Client: The target is a bacterial DUF433 domain-containing protein: MSAVETYVRNDEHGVMRVGSTRVMLDSVVAAFQRGDSPESILQQYPSLSLEAVYGAITYYLAHRDEVDDYLRRQEQVWDEERARNADKPDPVTERLRLLKQARDRAG

The starting binder is a nanobody: EVQLVESGGGVVQPGGSLRLSCAASGFTSETLMEYWYRQAAGIERELIASIALKGVVHYVDSVKGRFTISRDNSENTMYLQMNSLRAEDTGLYYCAALMFNSKKGLDLYWGQGTLVTVSS

The predicted pose of the binder on its target:
Amino acid sequence: MSAVETYVRNDEHGVMRVGSTRVMLDSVVAAFQRGDSPESILQQYPSLSLEAVYGAITYYLAHRDEVDDYLRRQEQVWDEERARNADKPDPVTERLRLLKQARDRAG
Amino acid sequence: EVQLVESGGGVVQPGGSLRLSCAASGFTSETLMEYWYRQAAGIERELIASIALKGVVHYVDSVKGRFTISRDNSENTMYLQMNSLRAEDTGLYYCAALMFNSKKGLDLYWGQGTLVTVSS
């Protein structure tokens, strides 16, 4: 994305972040897509200002195709990492799986 | 439906000034942020200035000190005062507003754009 945007920047690793913070654009867009209000998003990411939340939402709405493609690429990177590690023992992954199974049986 | 209409574009010499206007009309919309964007040939549309409901303004470095965004709430109109214009300021200038839409919730609305040409 253009380096002249005041609300969204690319960091040194190509991750889109909001303003001068470490908050990922991914996080704000996901919350917006769930229907969270800008005020709710601010409560979730208190290092942002309300204007930065508005600016990030505006950036997404003004650059929807580019951001959607970016988010899709980020999901693929994450999925590949999960697949690469799928056959390894992982106590955290196993604990989460067991908790999910218990929740599904209870309810 | 909310409508945004820009005016004030035209042809001006380098060093000259123009004042752009963006008039908003429509029922029951709450404007949260207003923006000026510009698009030059071969370049993606870029944000150049913003004004929040509380009056906080931001500018990109390329226009800071030369452009002033402001709002007249009594006329529901936003302005962009452009001074010390340069050839690289040539482009199509859009206003945009982040507003609540009764059907879509929070959404971004665009005007049609007004052309600014800086040339001798």

Where do they meet?

Consultant: Mostly on the target's helices, along L50, E51, Y54, G55, I57, T58, L61 and A62, with F32, P38 and E66 nearby and a loop supplying Y7. Numbering is sequential along each chain, not by an antibody scheme. Every structure and every verdict on binding here is a computed prediction, not a measurement.

Client: The first mutant swaps two CDR3 leucines, L106V and L108I. What happens?

Consultant: L106 touches target F32, P38 and I57, while L108 lies against target T58, L61 and A62. The predicted effect is strongly negative, and no reliable binding pose emerges. Side chains that branch nearer the backbone may fit poorly, though this pair cannot separate the swaps.

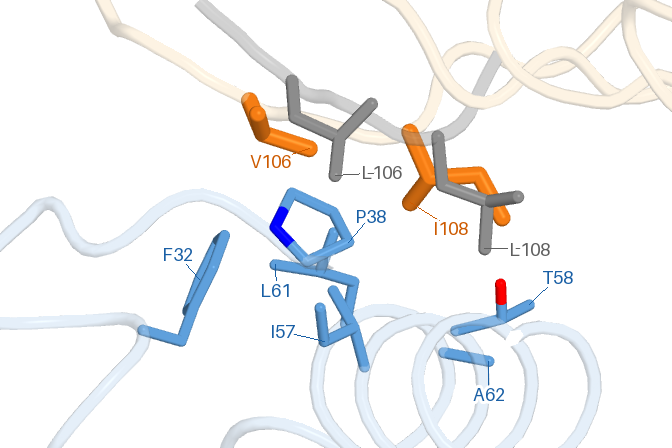
L106V and L108I, with old side chains gray, new ones orange, and target F32, P38, I57, T58, L61 and A62 blue. Dashes in these pictures mark polar contacts in a single prediction; the text counts only contacts that most of the models share.

Client: What about L32F with M33I, in CDR1?

Consultant: Both original residues rest on target Y54. The predicted effect is negative. The binder's placement becomes uncertain, so a poorer fit around that ring is only a guess.

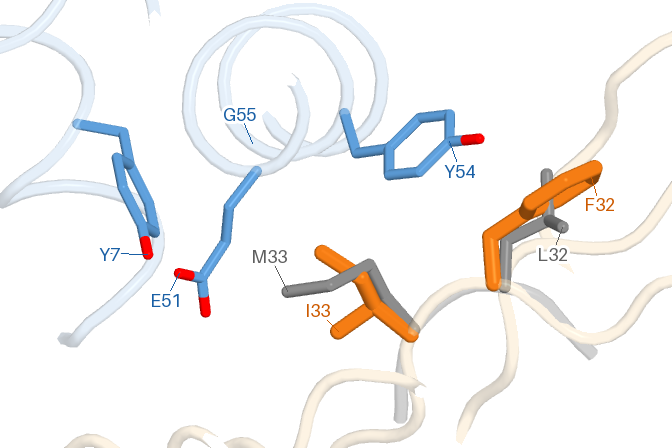
L32F and M33I beside target Y7, E51, Y54 and G55.

Client: And M33W with S50I?

Consultant: M33 meets target Y54, and S50 in CDR2 hydrogen-bonds to target Y7. Together the swaps have a large negative predicted effect, leaving no dependable pose. Both add bulk, and isoleucine lacks serine's hydroxyl, so crowding or the missing bond could contribute.

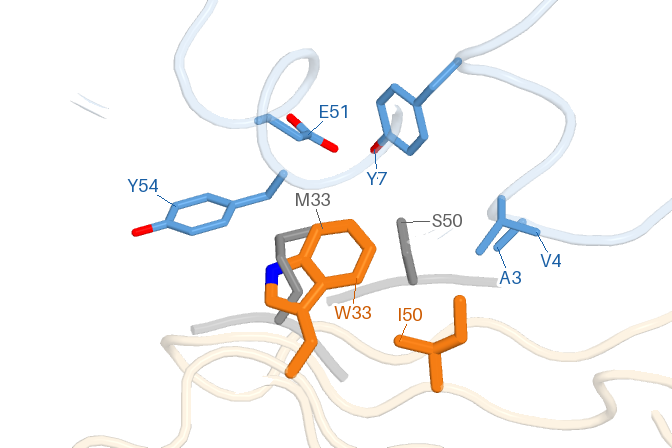
M33W and S50I near target Y7, E51 and Y54.

Client: How does L98Y fare?

Consultant: L98 in CDR3 also leans on target Y54. The prediction is sharply negative, and the complex is unresolved. A rigid tyrosine may need more room than the leucine's position offers.

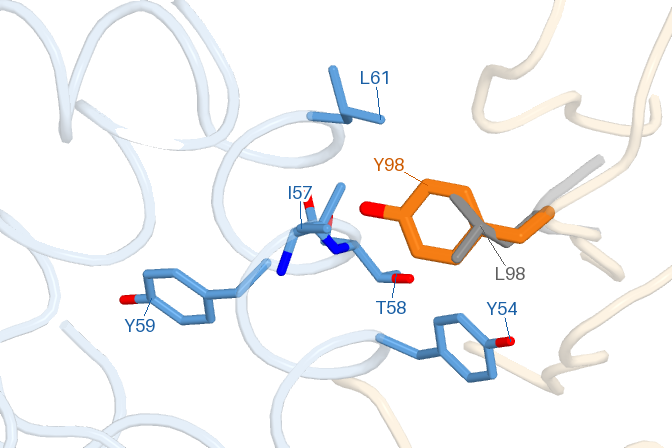
L98Y laid onto the earlier pose, near target Y54, I57, T58 and L61.

Client: What does L108H do?

Consultant: It replaces the leucine lying across target T58, L61 and A62, with a strongly negative predicted effect. No convincing pose remains. A polar ring plausibly suits this largely nonpolar patch less well.

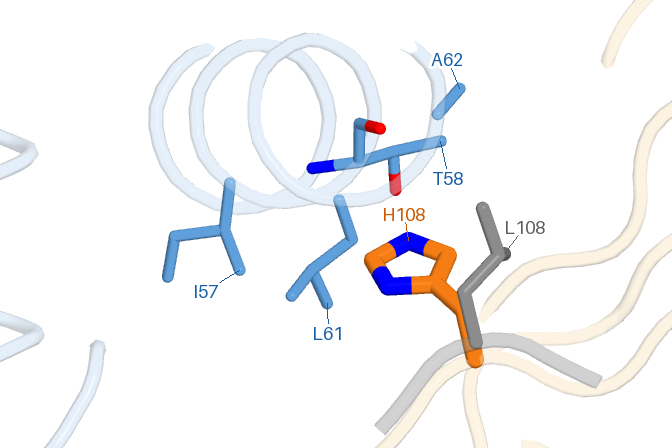
L108H laid onto the earlier pose, with target I57, T58, L61 and A62.

Client: And L108Y?

Consultant: The same leucine contacts are at stake, and the predicted effect is again heavily negative. The new contacts cannot be trusted, but tyrosine's length and hydroxyl may be hard to accommodate.

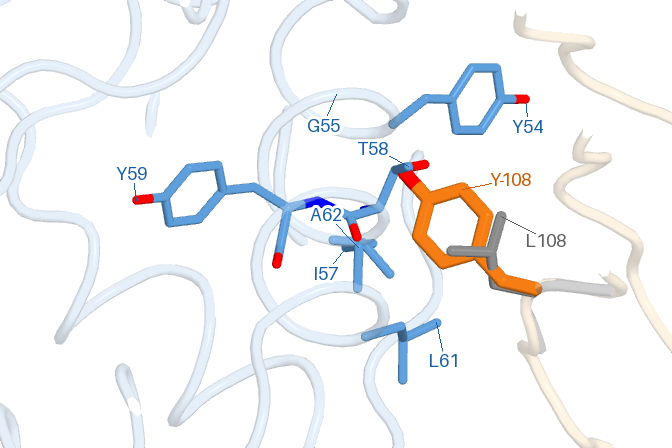
L108Y laid onto the earlier pose, near target T58, L61 and A62.

Client: What about L108I alone?

Consultant: This keeps the size and greasiness of the residue facing target T58, L61 and A62. Its predicted effect is strongly negative, with no settled pose, so it does harm even without L106V. Only the branching moves, which suggests that shape matters here.

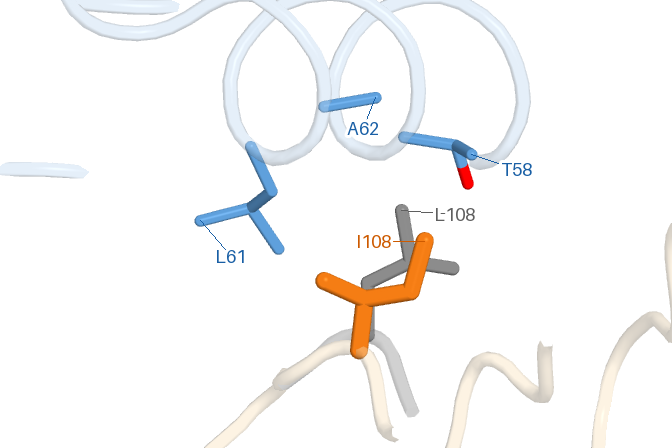
L108I beside target T58, L61 and A62.

Client: Suppose Y35N comes with L98D?

Consultant: Y35 in CDR1 presses against target T58 and hydrogen-bonds to it, while L98 touches target Y54. The predicted effect is very negative, and the binder cannot be placed reliably. Burying aspartate's charge could be costly, though neither swap is isolated.

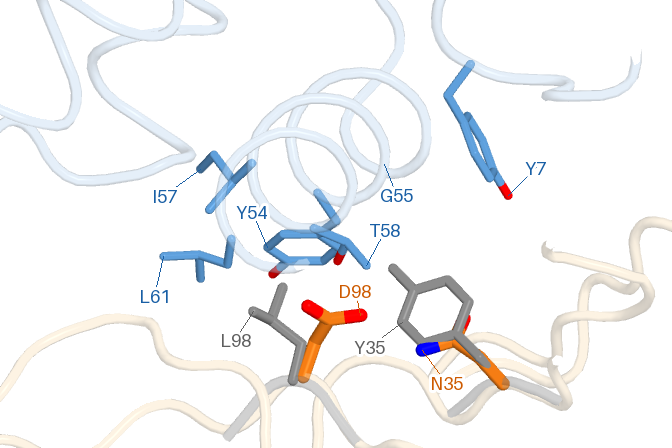
Y35N and L98D laid onto the earlier pose, near target Y54, G55 and T58.

Client: And M33F with H58K?

Consultant: M33 sits against target Y54, and H58 in CDR2 hydrogen-bonds to target Y7. This mutant comes out strongly negative in the prediction, without a trustworthy pose. The stiffer ring, the added charge or both might be responsible.

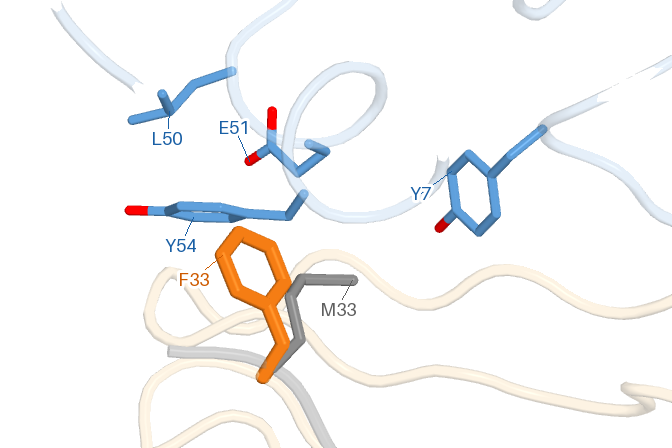
M33F laid onto the earlier pose, with target Y7, L50, E51 and Y54.

Client: What follows from Y35D with S50T?

Consultant: The original residues hydrogen-bond to target T58 and Y7, respectively. A large negative effect is predicted, and the arrangement is unclear. Threonine keeps a hydroxyl but adds a branch, while aspartate puts charge where a ring was; either could disturb the fit.

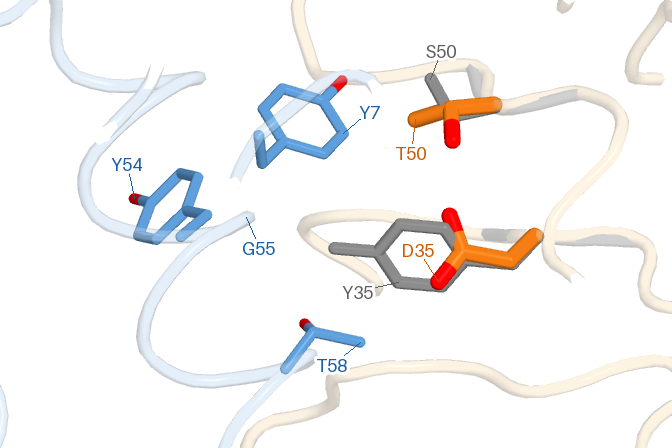
Y35D and S50T laid onto the earlier pose, with target Y7, Y54, G55 and T58.

Client: How about A52F?

Consultant: A52 in CDR2 touches target E51. The predicted effect is positive, and this mutant becomes the running best. F52 reaches target L50 and Y54 as well as E51, probably covering surface that alanine leaves open. Elsewhere, binder L47 gains contact with target T6, binder H58 loses its bond to target Y7, and binder L106 leaves target P38.

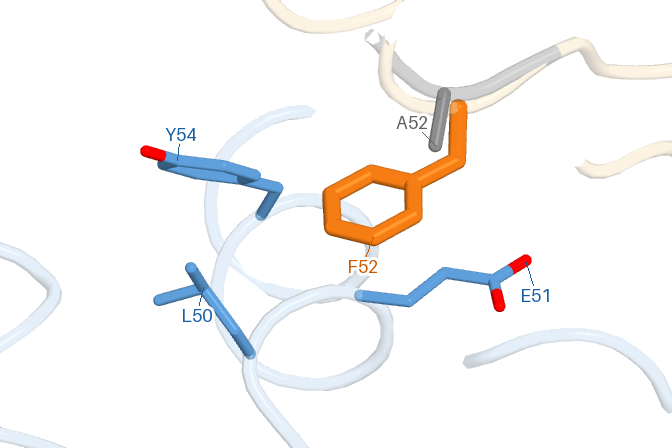
A52F beside target L50, E51 and Y54.

Client: With F52 in place, what do L32I and Y35L do?

Consultant: L32 touches target Y54, and Y35 has its contact and hydrogen bond with target T58. The pair has a positive predicted effect and joins the running best. I32 and L35 keep those partners, minus the hydrogen bond. Binder M33 trades target E51 for G55, binder L106 gains target Y54, and binder D61 forms a backbone hydrogen bond with target E5, while the T6 contact disappears. A smaller residue at 35 may let the surfaces settle closer, but neither swap earns the credit alone.

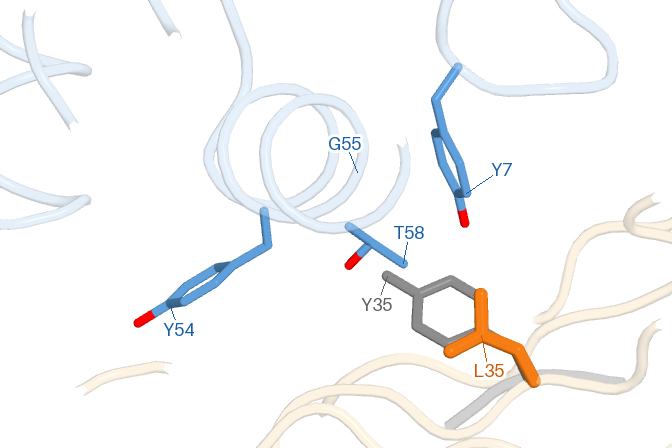
Y35L with target Y7, Y54, G55 and T58.

Client: And F100M on that background?

Consultant: F100 in CDR3 only grazes target Y54. The predicted effect is negative. Methionine finds no lasting contact, and the binder loses its M33 contact with target G55 and its D61 bond to target E5. Perhaps the ring helps support the loop.

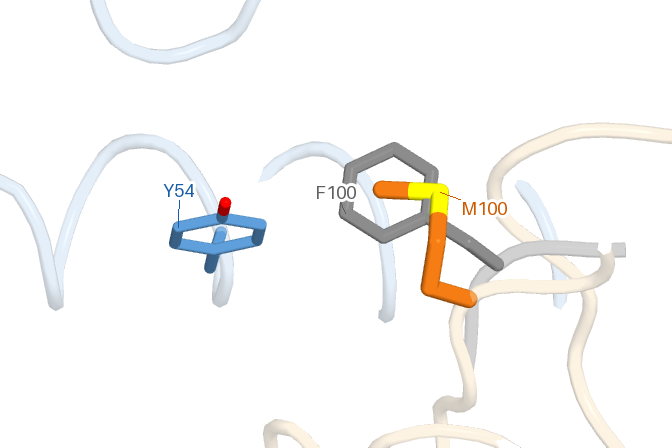
F100M near target Y54.

Client: What about I32F with F52K?

Consultant: I32 touches target Y54, and F52 covers target L50, E51 and Y54. Against the running best, the predicted effect is strongly negative, with no credible pose. Lysine could in principle pair with E51, but it gives up the ring's broad surface. Phenylalanine at binder position 32 may also hurt, though here too it comes with another swap.

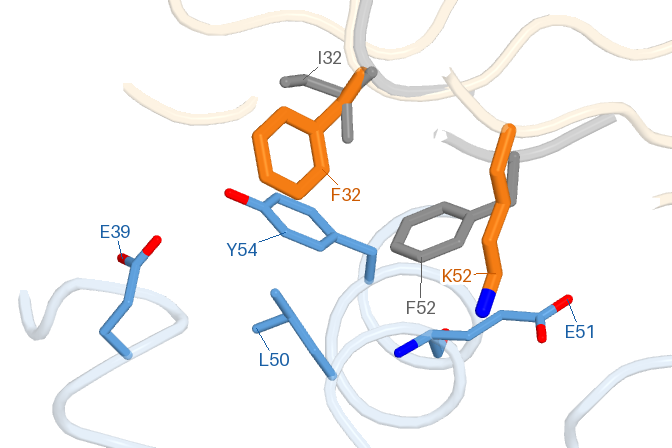
I32F and F52K laid onto the earlier pose, with target E39, L50, E51 and Y54.

Client: And K54D, in CDR2?

Consultant: Binder K54 has no consistent contact with the target. The swap is predicted to be strongly negative. Aspartate finds no partner either, while binder M33 leaves target G55, and binder D61 loses both its bond and its like-charge proximity to target E5. Direct contacts do not explain so large a drop.

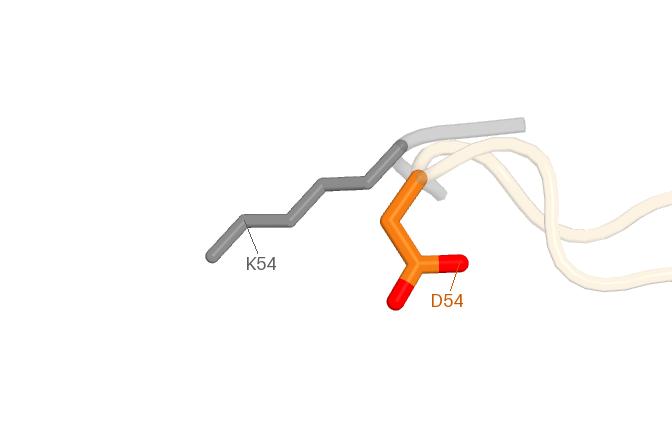
K54D, with no target residue close enough to draw.

Client: What does S50P change?

Consultant: It removes the serine that hydrogen-bonds to target Y7. The predicted effect is roughly neutral, so the running best keeps S50. Proline nestles against Y7 instead, and binder M33 loses target G55. Nonpolar contact may make up for the missing bond.

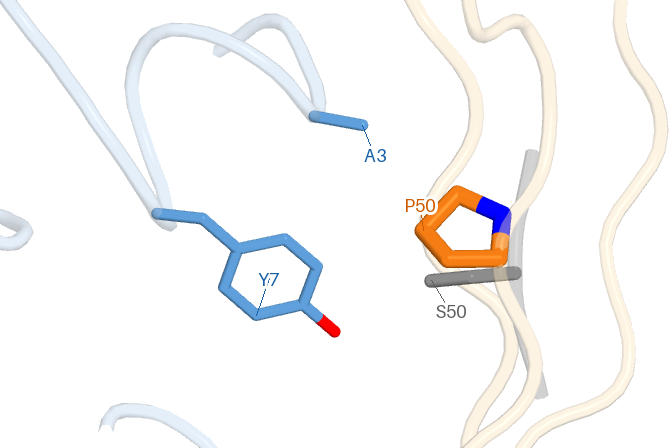
S50P beside target A3 and Y7.

Client: And L108F?

Consultant: L108 still spans target T58, L61 and A62. Here the predicted effect is negative. Phenylalanine keeps those partners, but binder M33 loses target G55 and binder L98 loses target Y54. The larger ring may fit locally while nudging the rest of the interface apart.

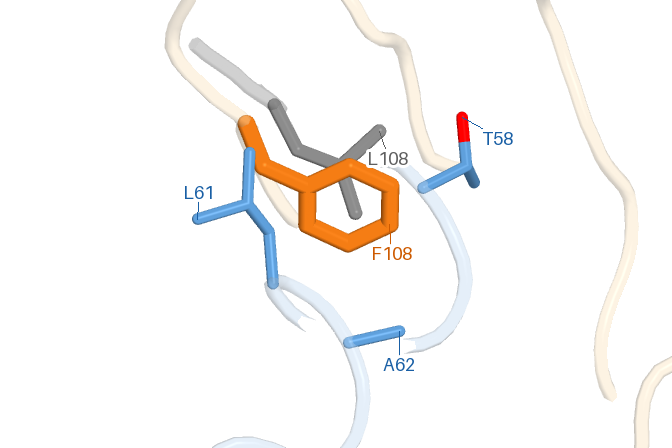
L108F against target T58, L61 and A62.

Client: Which design is best overall?

Consultant: The one carrying L32I, Y35L and A52F. Their combined predicted effect is strongly positive relative to the start, though the modelled interface is only moderately confident. Its sequence is: EVQLVESGGGVVQPGGSLRLSCAASGFTSETIMELWYRQAAGIERELIASIFLKGVVHYVDSVKGRFTISRDNSENTMYLQMNSLRAEDTGLYYCAALMFNSKKGLDLYWGQGTLVTVSS

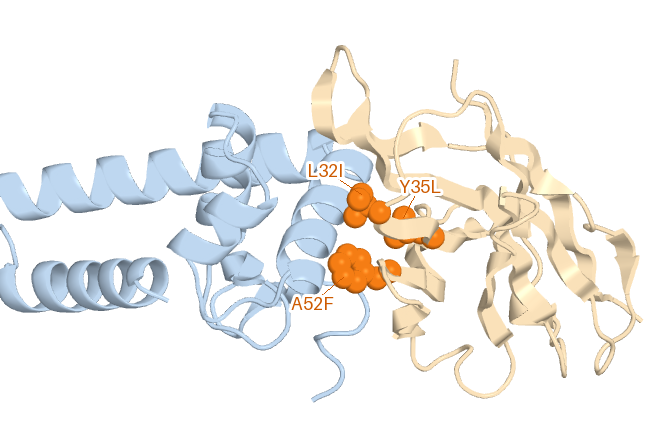
The whole final complex, with the target pale blue, the binder pale orange, and the side chains changed by L32I, Y35L and A52F as orange spheres.

Client: So what does this target want from a binder?

Consultant: The predictions favor a closely fitted hydrophobic surface. Target Y54 is its center, surrounded by binder I32, M33, F52, L98 and L106, with the ring at 52 extending to target L50 and E51. Further along, binder L35 meets target T58, binder L108 spans target T58, L61 and A62, and the framework's Y37 and W110 meet target A62. Target Y7 takes binder M33, L47 and a small residue at 50, either serine or proline.

They favor keeping leucine at binder position 108 over isoleucine, histidine, tyrosine or phenylalanine, and keeping F100 and K54 despite their scant direct contact. They disfavor tyrosine at 98 and, less certainly because those swaps come in pairs, aromatic rings at 32 and 33 or charges at 35, 52 and 98. Added bulk helps predicted binding only at 52, where there appears to be room for it.